Binder variants against the transcriptional regulator YbiH

The target was YbiH, a TetR-family transcriptional regulator from Enterobacteriaceae.

Target sequence: MPIFLAKGEKFRPHAEKAERLFSQPAPDRDAIRELILLACKNMIMLLTQEDTVNLSKFISREQLSPTSAYQLVHEQVIDPLHTHLTRLVAAYTGCDANDTRMILHTHALLGEVLAFRLGKETILLRTGWPQFDEEKAELIYQTVTCHIDLILHGLTQRSLD

Starting minibinder sequence: FSIEDMRLENFIMASLAHIGKELRKIPDSILFSDDKKDRAKQLKAAKIGIKKGREFQDEINAQ

The two are predicted to dock like this:
Amino acid sequence: MPIFLAKGEKFRPHAEKAERLFSQPAPDRDAIRELILLACKNMIMLLTQEDTVNLSKFISREQLSPTSAYQLVHEQVIDPLHTHLTRLVAAYTGCDANDTRMILHTHALLGEVLAFRLGKETILLRTGWPQFDEEKAELIYQTVTCHIDLILHGLTQRSLD
Amino acid sequence: FSIEDMRLENFIMASLAHIGKELRKIPDSILFSDDKKDRAKQLKAAKIGIKKGREFQDEINAQ
Repeated sequence: MPIFLAKGEKFRPHAEKAERLFSQPAPDRDAIRELILLACKNMIMLLTQEDTVNLSKFISREQLSPTSAYQLVHEQVIDPLHTHLTRLVAAYTGCDANDTRMILHTHALLGEVLAFRLGKETILLRTGWPQFDEEKAELIYQTVTCHIDLILHGLTQRSLD
Repeated sequence: FSIEDMRLENFIMASLAHIGKELRKIPDSILFSDDKKDRAKQLKAAKIGIKKGREFQDEINAQ
């Protein structure tokens, strides 16, 4: 899956592939699923790298004691991400993207990804892994993909209105 | 869903990556400080990162 990073290495060839994919009519759930998974893959790859440790420290600190710096990052980056994913989950499941329950489901889904950054030391100790590398990030992505598919299926079947 | 949705995701990820790159320049003592000058350094890092994320997306769009 294509990912955009400041370095540009892995993302540029895959960005062209993703662009071709979404240039087709894409009203179906497969296209929506792929976009959700692409965002999650990009976040996992970003958050498992050492050069984003200070980003994670900043976000965590700002969650506990917000300042104007977080207000800017929220308005310009986090809110658009959260809103975008909520639209995708709602579209997949046939629900209203403005429903608070859809917002909360999306937030919990993002928690699947964030848990591996915020709980990194616990996972390393539990698995015996010395660090996250590309292979480990792929395993994390496969686990998250499994959960996302189960969540999307369950939400579609249950009608949470 | 459209090419604009993909472009939004690209901007978001590029912005997060660039904010992270700018924040690497800031030591922990400043990252965890409540002093107004230290918080202003983090606000500046965020502004620079977002600007670079938008510039990256603009370069992609202009191909």

Every structure and outcome described here came from a model's prediction, and none from an experiment.

1. Gly20→Trp and Phe56→Trp together were predicted to leave the binder holding the target far less tightly. Gly20 had only grazed the target's Asp51 and Leu55. Trp20 pressed against both and Thr52, and hydrogen-bonded to the Asp51 backbone, while Trp56 met the target's Phe11. But the binder's Leu16 and Ile19 lost the target's Leu55, suggesting that added bulk pushed the first helix away.

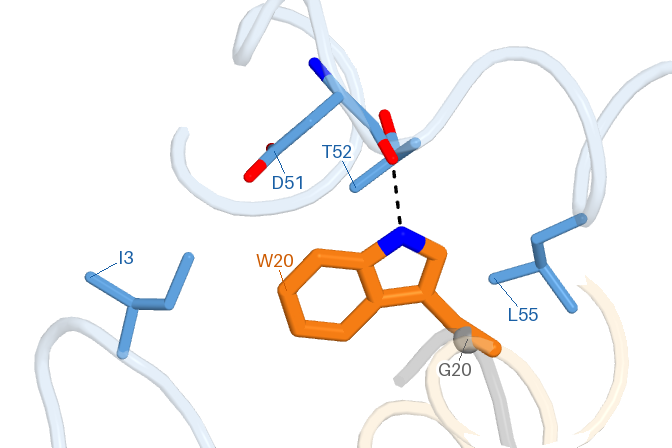
Gly20→Trp, with the old side chain gray, the new one orange, and target residues including Asp51, Thr52 and Leu55 blue. The close-ups each come from a single predicted structure, whose polar contacts are dashed; the text follows the consensus of the predictions, so the two can differ.

2. For the Asp34→Glu variant, predicted binding was on par with the start, which was retained. This loop residue gave up its salt bridge to the target's Arg61 and merely brushed Ser65, so that bridge seemed dispensable.

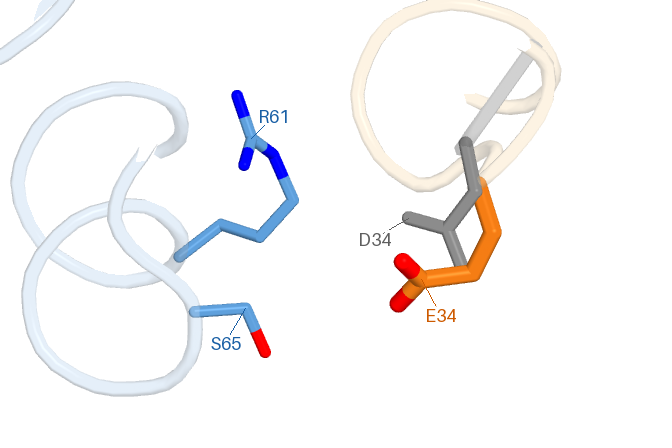
Asp34→Glu beside the target's Arg61 and Ser65.

3. According to the model, Leu23→Thr probably impaired recognition of the target. Leucine had rested against the target's Asn54, Leu55 and Phe58. The shorter, more polar threonine missed Leu55, and the binder's Ile26 lost its backbone hydrogen bond to the target's Asn54. A larger hydrophobic side chain apparently suited this patch.

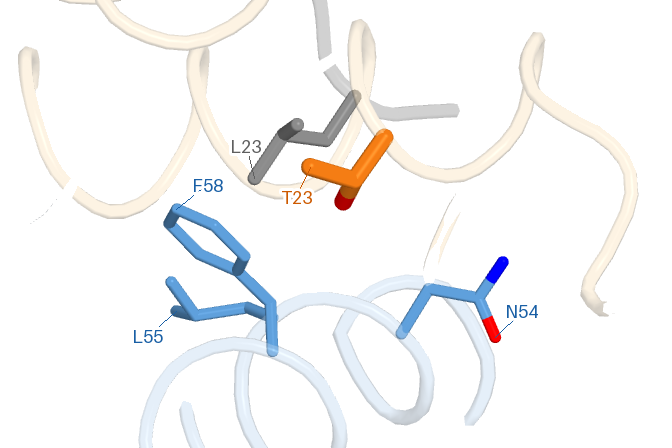
Leu23→Thr with the target's Asn54, Leu55 and Phe58.

4. For Ile12→Ala with Glu55→Ala, the direction of predicted binding was upward, making this the best design so far. Ala12 kept the target's Leu81 but let go of Pro80, while position 55 had no lasting target contact before or after. A smaller residue at 12 may have let the first helix settle, though neither replacement was tested alone.

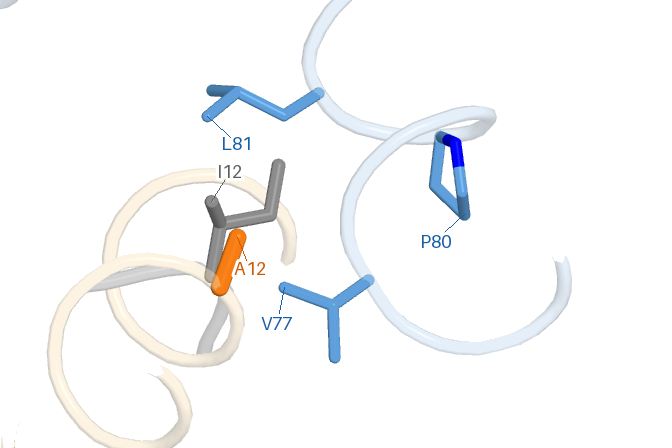
Ile12→Ala near the target's Val77, Pro80 and Leu81.

5. Variant Gly20→Leu behaved in the model as a far weaker binder than the best design so far. Leucine filled the space against the target's Asp51, Thr52 and Leu55, and again the binder's Leu16 and Ile19 lost Leu55. This replacement came alone, strengthening the inference that glycine, having no side chain, allowed a close approach.

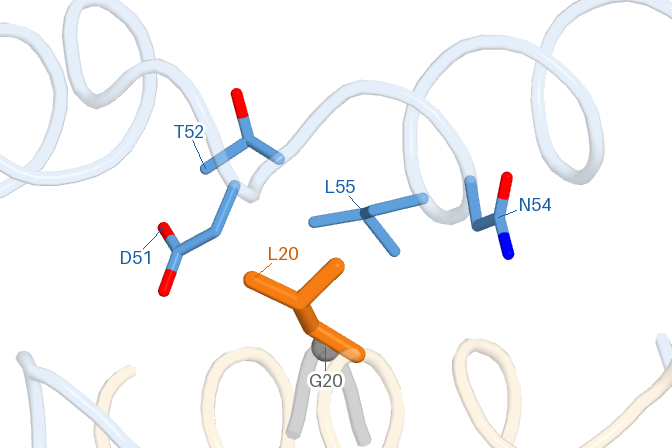
Gly20→Leu beside the target's Asp51, Thr52 and Leu55.

6. With Glu9→Ile and Ala12→Ile, predicted binding weakened sharply. Ile9 added contact with the target's Leu35 but could not reproduce glutamate's hydrogen bond to His84. Ile12 spread beyond the target's Leu81 to Val77 and Pro80. The missing bond, the restored bulk or both could have been responsible.

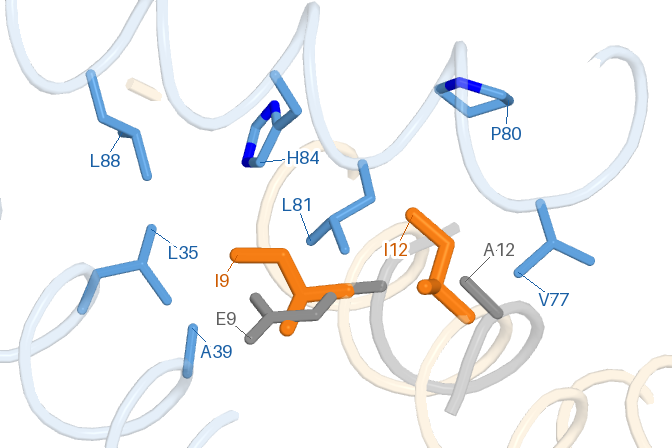
Glu9→Ile and Ala12→Ile with the target's Leu35, Val77, Pro80, Leu81 and His84.

7. Ser2→Trp with Phe56→Leu was expected to loosen binding. Where serine had skimmed the target's Phe22, Trp2 lay against Phe22, Pro27 and Leu88. The binder's neighbouring Phe1, however, lost the target's Phe22, Leu88 and Ala91, as though the two rings competed for one surface. Position 56 also lost the target's Phe4, so the cause remained uncertain.

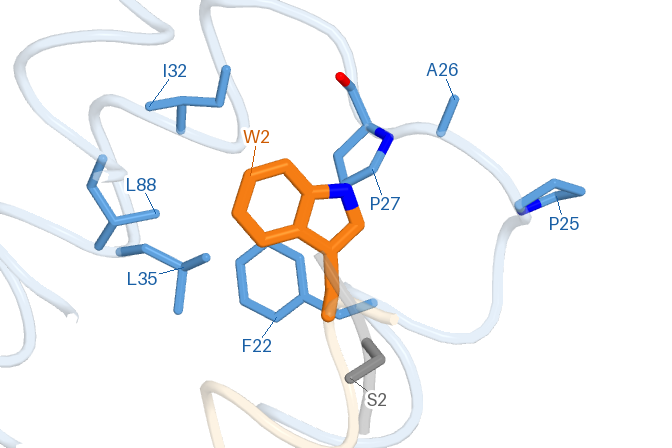
Ser2→Trp near the target's Phe22, Pro27 and Leu88.

8. In the Gln42→Trp variant, computed binding was weaker than in the best design so far. Tryptophan kept glutamine's contact with the target's Phe58 and added Arg61. The contacts did not explain the decline.

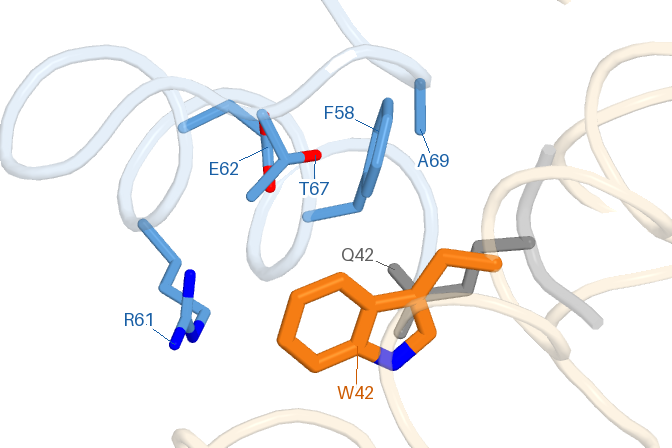
Gln42→Trp beside the target's Phe58 and Arg61.

9. Per the model, Arg54→Asn probably hindered recognition. The binder's arginine had just reached the target's Gln76, whereas asparagine made no lasting contact. Length or positive charge may have mattered, although so faint a contact was thin evidence, and distant contacts shifted too.

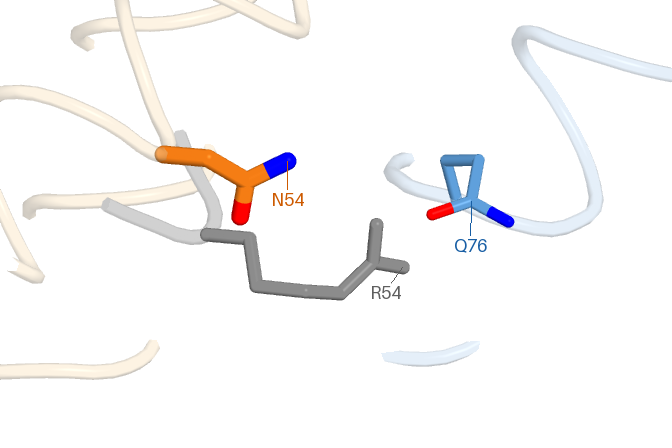
Arg54→Asn near the target's Gln76.

10. For Phe56→Tyr, predicted binding showed no clear movement, and the replacement was not kept. Phenylalanine had leaned on the target's Phe4, while tyrosine only skimmed Phe4 and nearby residues such as Lys7 and Phe11. Firm packing here appeared to matter little.

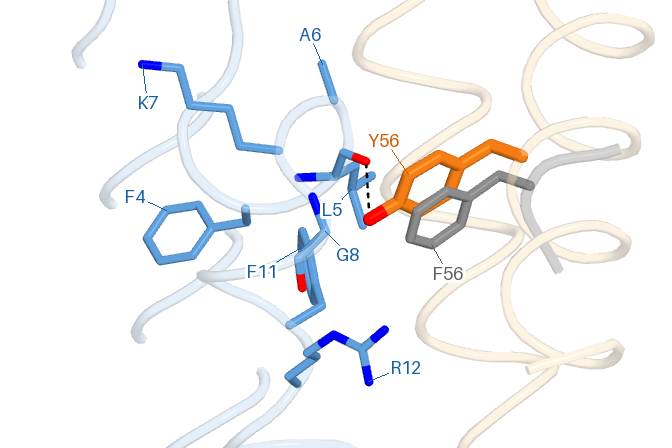
Phe56→Tyr with the target's Phe4, Lys7 and Phe11.

11. The variant combining Leu8→Tyr and Ala46→Tyr was modelled as a severely compromised binder. Position 8 stayed against the target's Pro80. Tyr46 pressed into the target's Phe58, Ala69 and Val73, where alanine had made only glancing contacts, and the binder's Ile19 lost the target's Leu55 and Val73. Crowding at 46 was plausible, but its effect was not isolated.

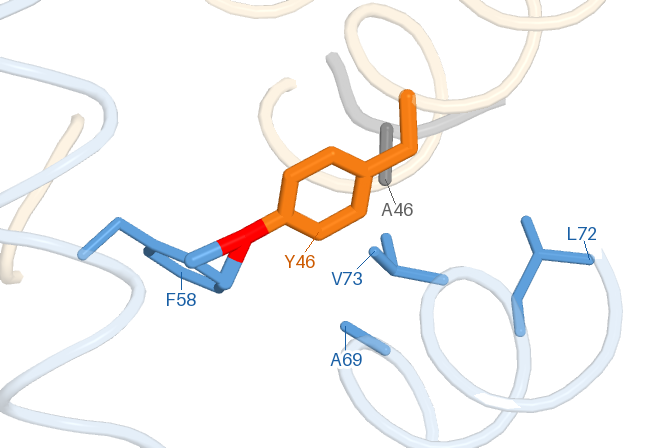
Ala46→Tyr among the target's Phe58, Ala69, Leu72 and Val73.

12. With Ala14→Leu, predicted binding improved, and this became the best design so far. Alanine had touched the target's Phe4, whereas leucine reached Leu5. The binder's Met6 also exchanged the target's Phe22 for Phe11 and Ala15. The longer side chain probably covered more hydrophobic surface near the target's amino terminus.

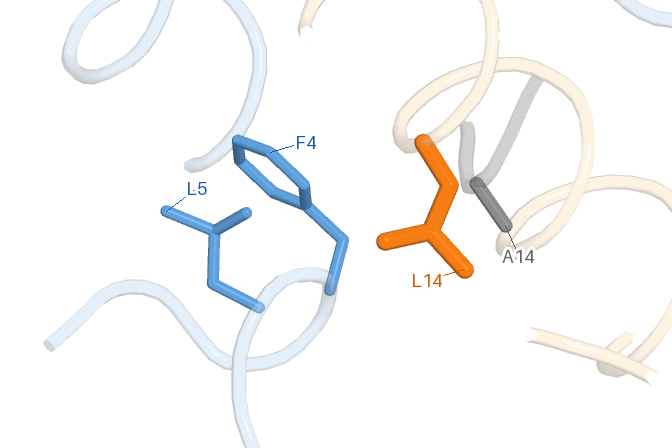
Ala14→Leu beside the target's Phe4 and Leu5.

13. Met13→Trp with Gln42→Val was predicted to tighten binding, and both were carried forward. Trp13 retained methionine's contacts with the target's Phe4, Asn42, Met43 and Leu81 and added Ala39 and Leu46. Val42, like glutamine, sat against the target's Phe58. The broad indole ring may have filled a largely hydrophobic hollow more completely, but the gain belonged to the pair.

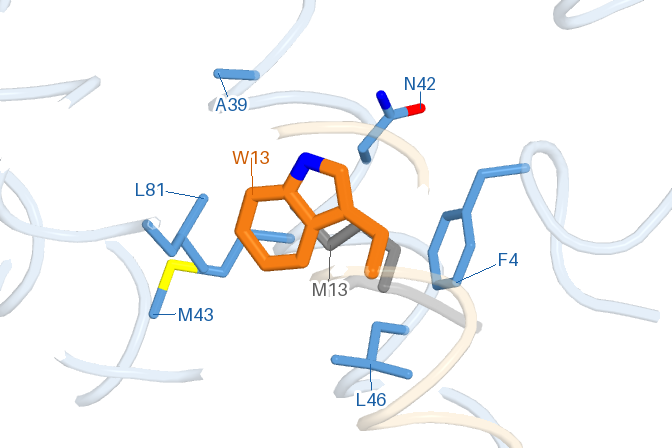
Met13→Trp among the target's Phe4, Ala39, Asn42, Met43, Leu46 and Leu81.

14. For the variant with Phe1→Val and Arg24→Asn, computed binding roughly matched the best design so far, which stayed in place. Val1 kept the target's Phe22 and Leu88 but lost Arg87 and Ala91. At 24, a salt bridge with the target's Asp51 gave way to a hydrogen bond to its backbone. Both positions seemed tolerant, at least in combination.

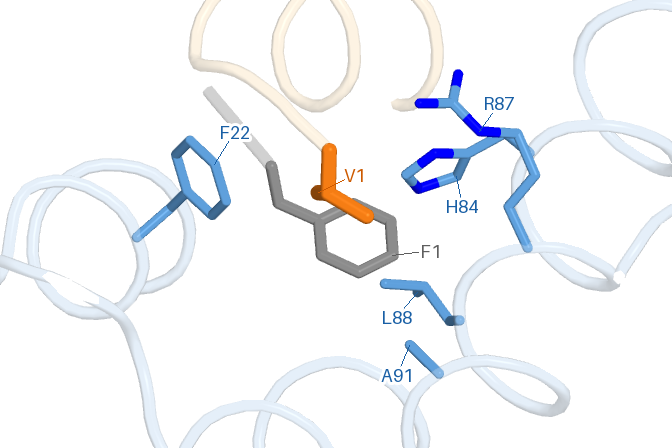
Phe1→Val near the target's Phe22, Arg87, Leu88 and Ala91.

15. By the model's account, Met6→Phe with Phe32→Leu probably left recognition intact, and neither was kept. Position 6 held on to the target's Ala18 while trading Phe11 and Leu35 for Ala15, Glu19 and Phe22. Leu32 preserved contact with the target's Lys57 and Arg61, adding a backbone hydrogen bond to the latter. These hydrophobic alternatives apparently served about equally well.

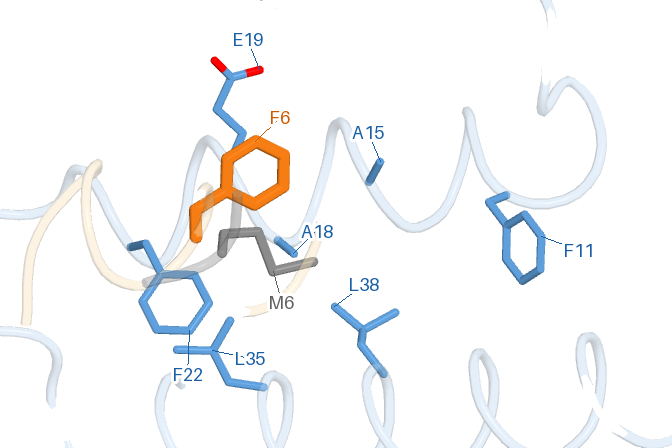
Met6→Phe with the target's Phe11, Ala15, Ala18, Glu19, Phe22 and Leu35.

16. For Ile60→Trp, the trend in predicted binding was flat, so isoleucine stayed. Contact moved from the target's Lys7 to Arg12, Ala15 and Glu16. This largely charged surface may have offered a big ring little advantage.

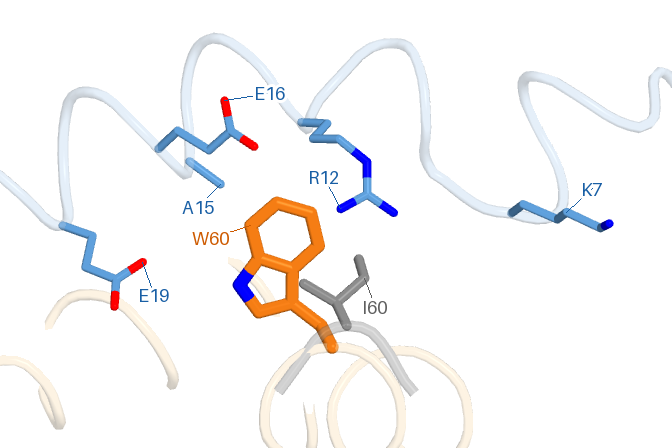
Ile60→Trp near the target's Lys7, Arg12, Ala15 and Glu16.

17. The variant carrying Glu9→Val and Leu14→Tyr behaved in the model as a poorer binder. Val9 still touched the target's His84 but lacked the hydrogen bond, and Tyr14 left the target's Phe4 and Leu5 for Phe11. The binder's Arg24 also lost its salt bridge to the target's Asp51. Removing Glu9 again accompanied a decline, though again alongside another replacement.

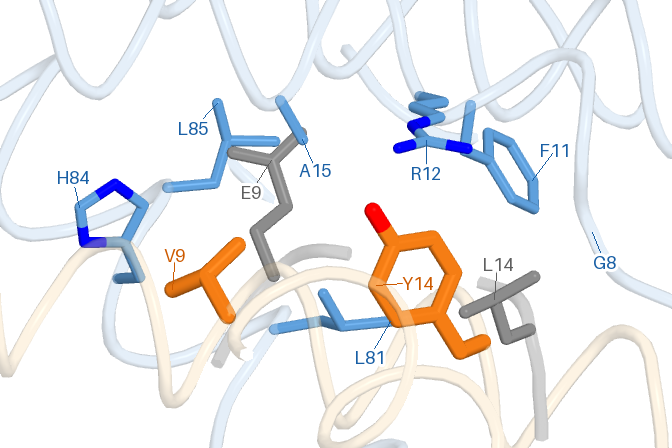
Glu9→Val and Leu14→Tyr with the target's Phe11 and His84.

18. With Leu14→Met and Leu43→Tyr, predicted binding held steady, and neither was carried forward. Met14 kept the target's Leu5 but lost Phe4, while Tyr43 added the target's Ser68 to existing contacts with Ala69 and Leu72. Either both were tolerated or their effects offset each other.

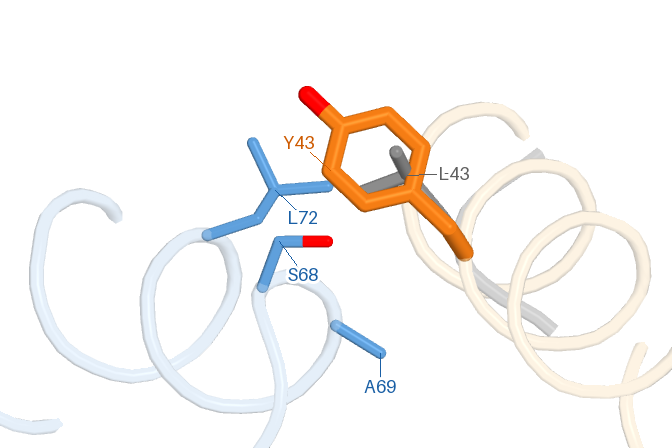
Leu43→Tyr beside the target's Ser68, Ala69 and Leu72.

The best design overall was variant 13, which carried Ile12→Ala, Met13→Trp, Ala14→Leu, Gln42→Val and Glu55→Ala. It was predicted to bind far better than the start, with a confidently modelled interface.

Final sequence: FSIEDMRLENFAWLSLAHIGKELRKIPDSILFSDDKKDRAKVLKAAKIGIKKGRAFQDEINAQ

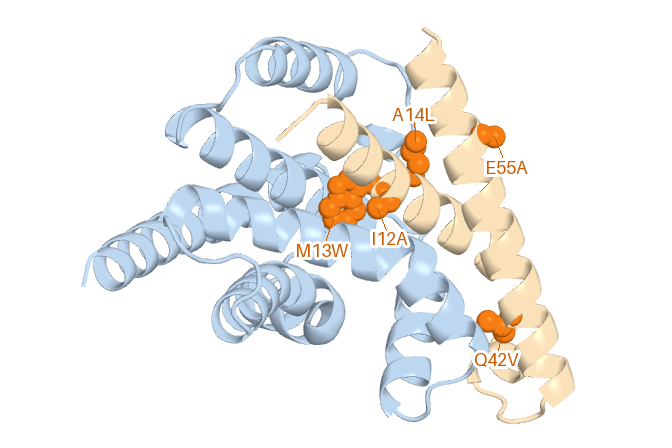
The whole final complex, with the target pale blue, the binder pale orange and side chains that differ from the start as orange spheres.

The predictions favored a binder whose first helix laid hydrophobic side chains closely against YbiH. They favored leucine at 14 for the target's Phe4 and Leu5, leucine at 23 for its Asn54 and Phe58, and, in combination with Val42, tryptophan at 13 for the hollow around its Met43 and Leu46. Binder positions 16 and 19, never varied, supplied leucine and isoleucine against the target's Leu55. Close approach appeared to need glycine at 20 and perhaps alanine at 12 and 46, while paired replacements pointed to glutamate at 9 as a hydrogen-bonding partner for the target's His84. Binder positions 1, 6, 24, 32, 34, 43, 56 and 60 each accepted an alternative, some only tested in pairs.

The predictions argued against bulk at binder position 20, threonine at 23, tryptophan at 42 and asparagine at 54. Less certainly, they disfavored large rings at 2 and 46, tyrosine at 14 and nonpolar residues at 9. Added size tended to be favored only where the neighbouring binder residues could keep their hold on the target.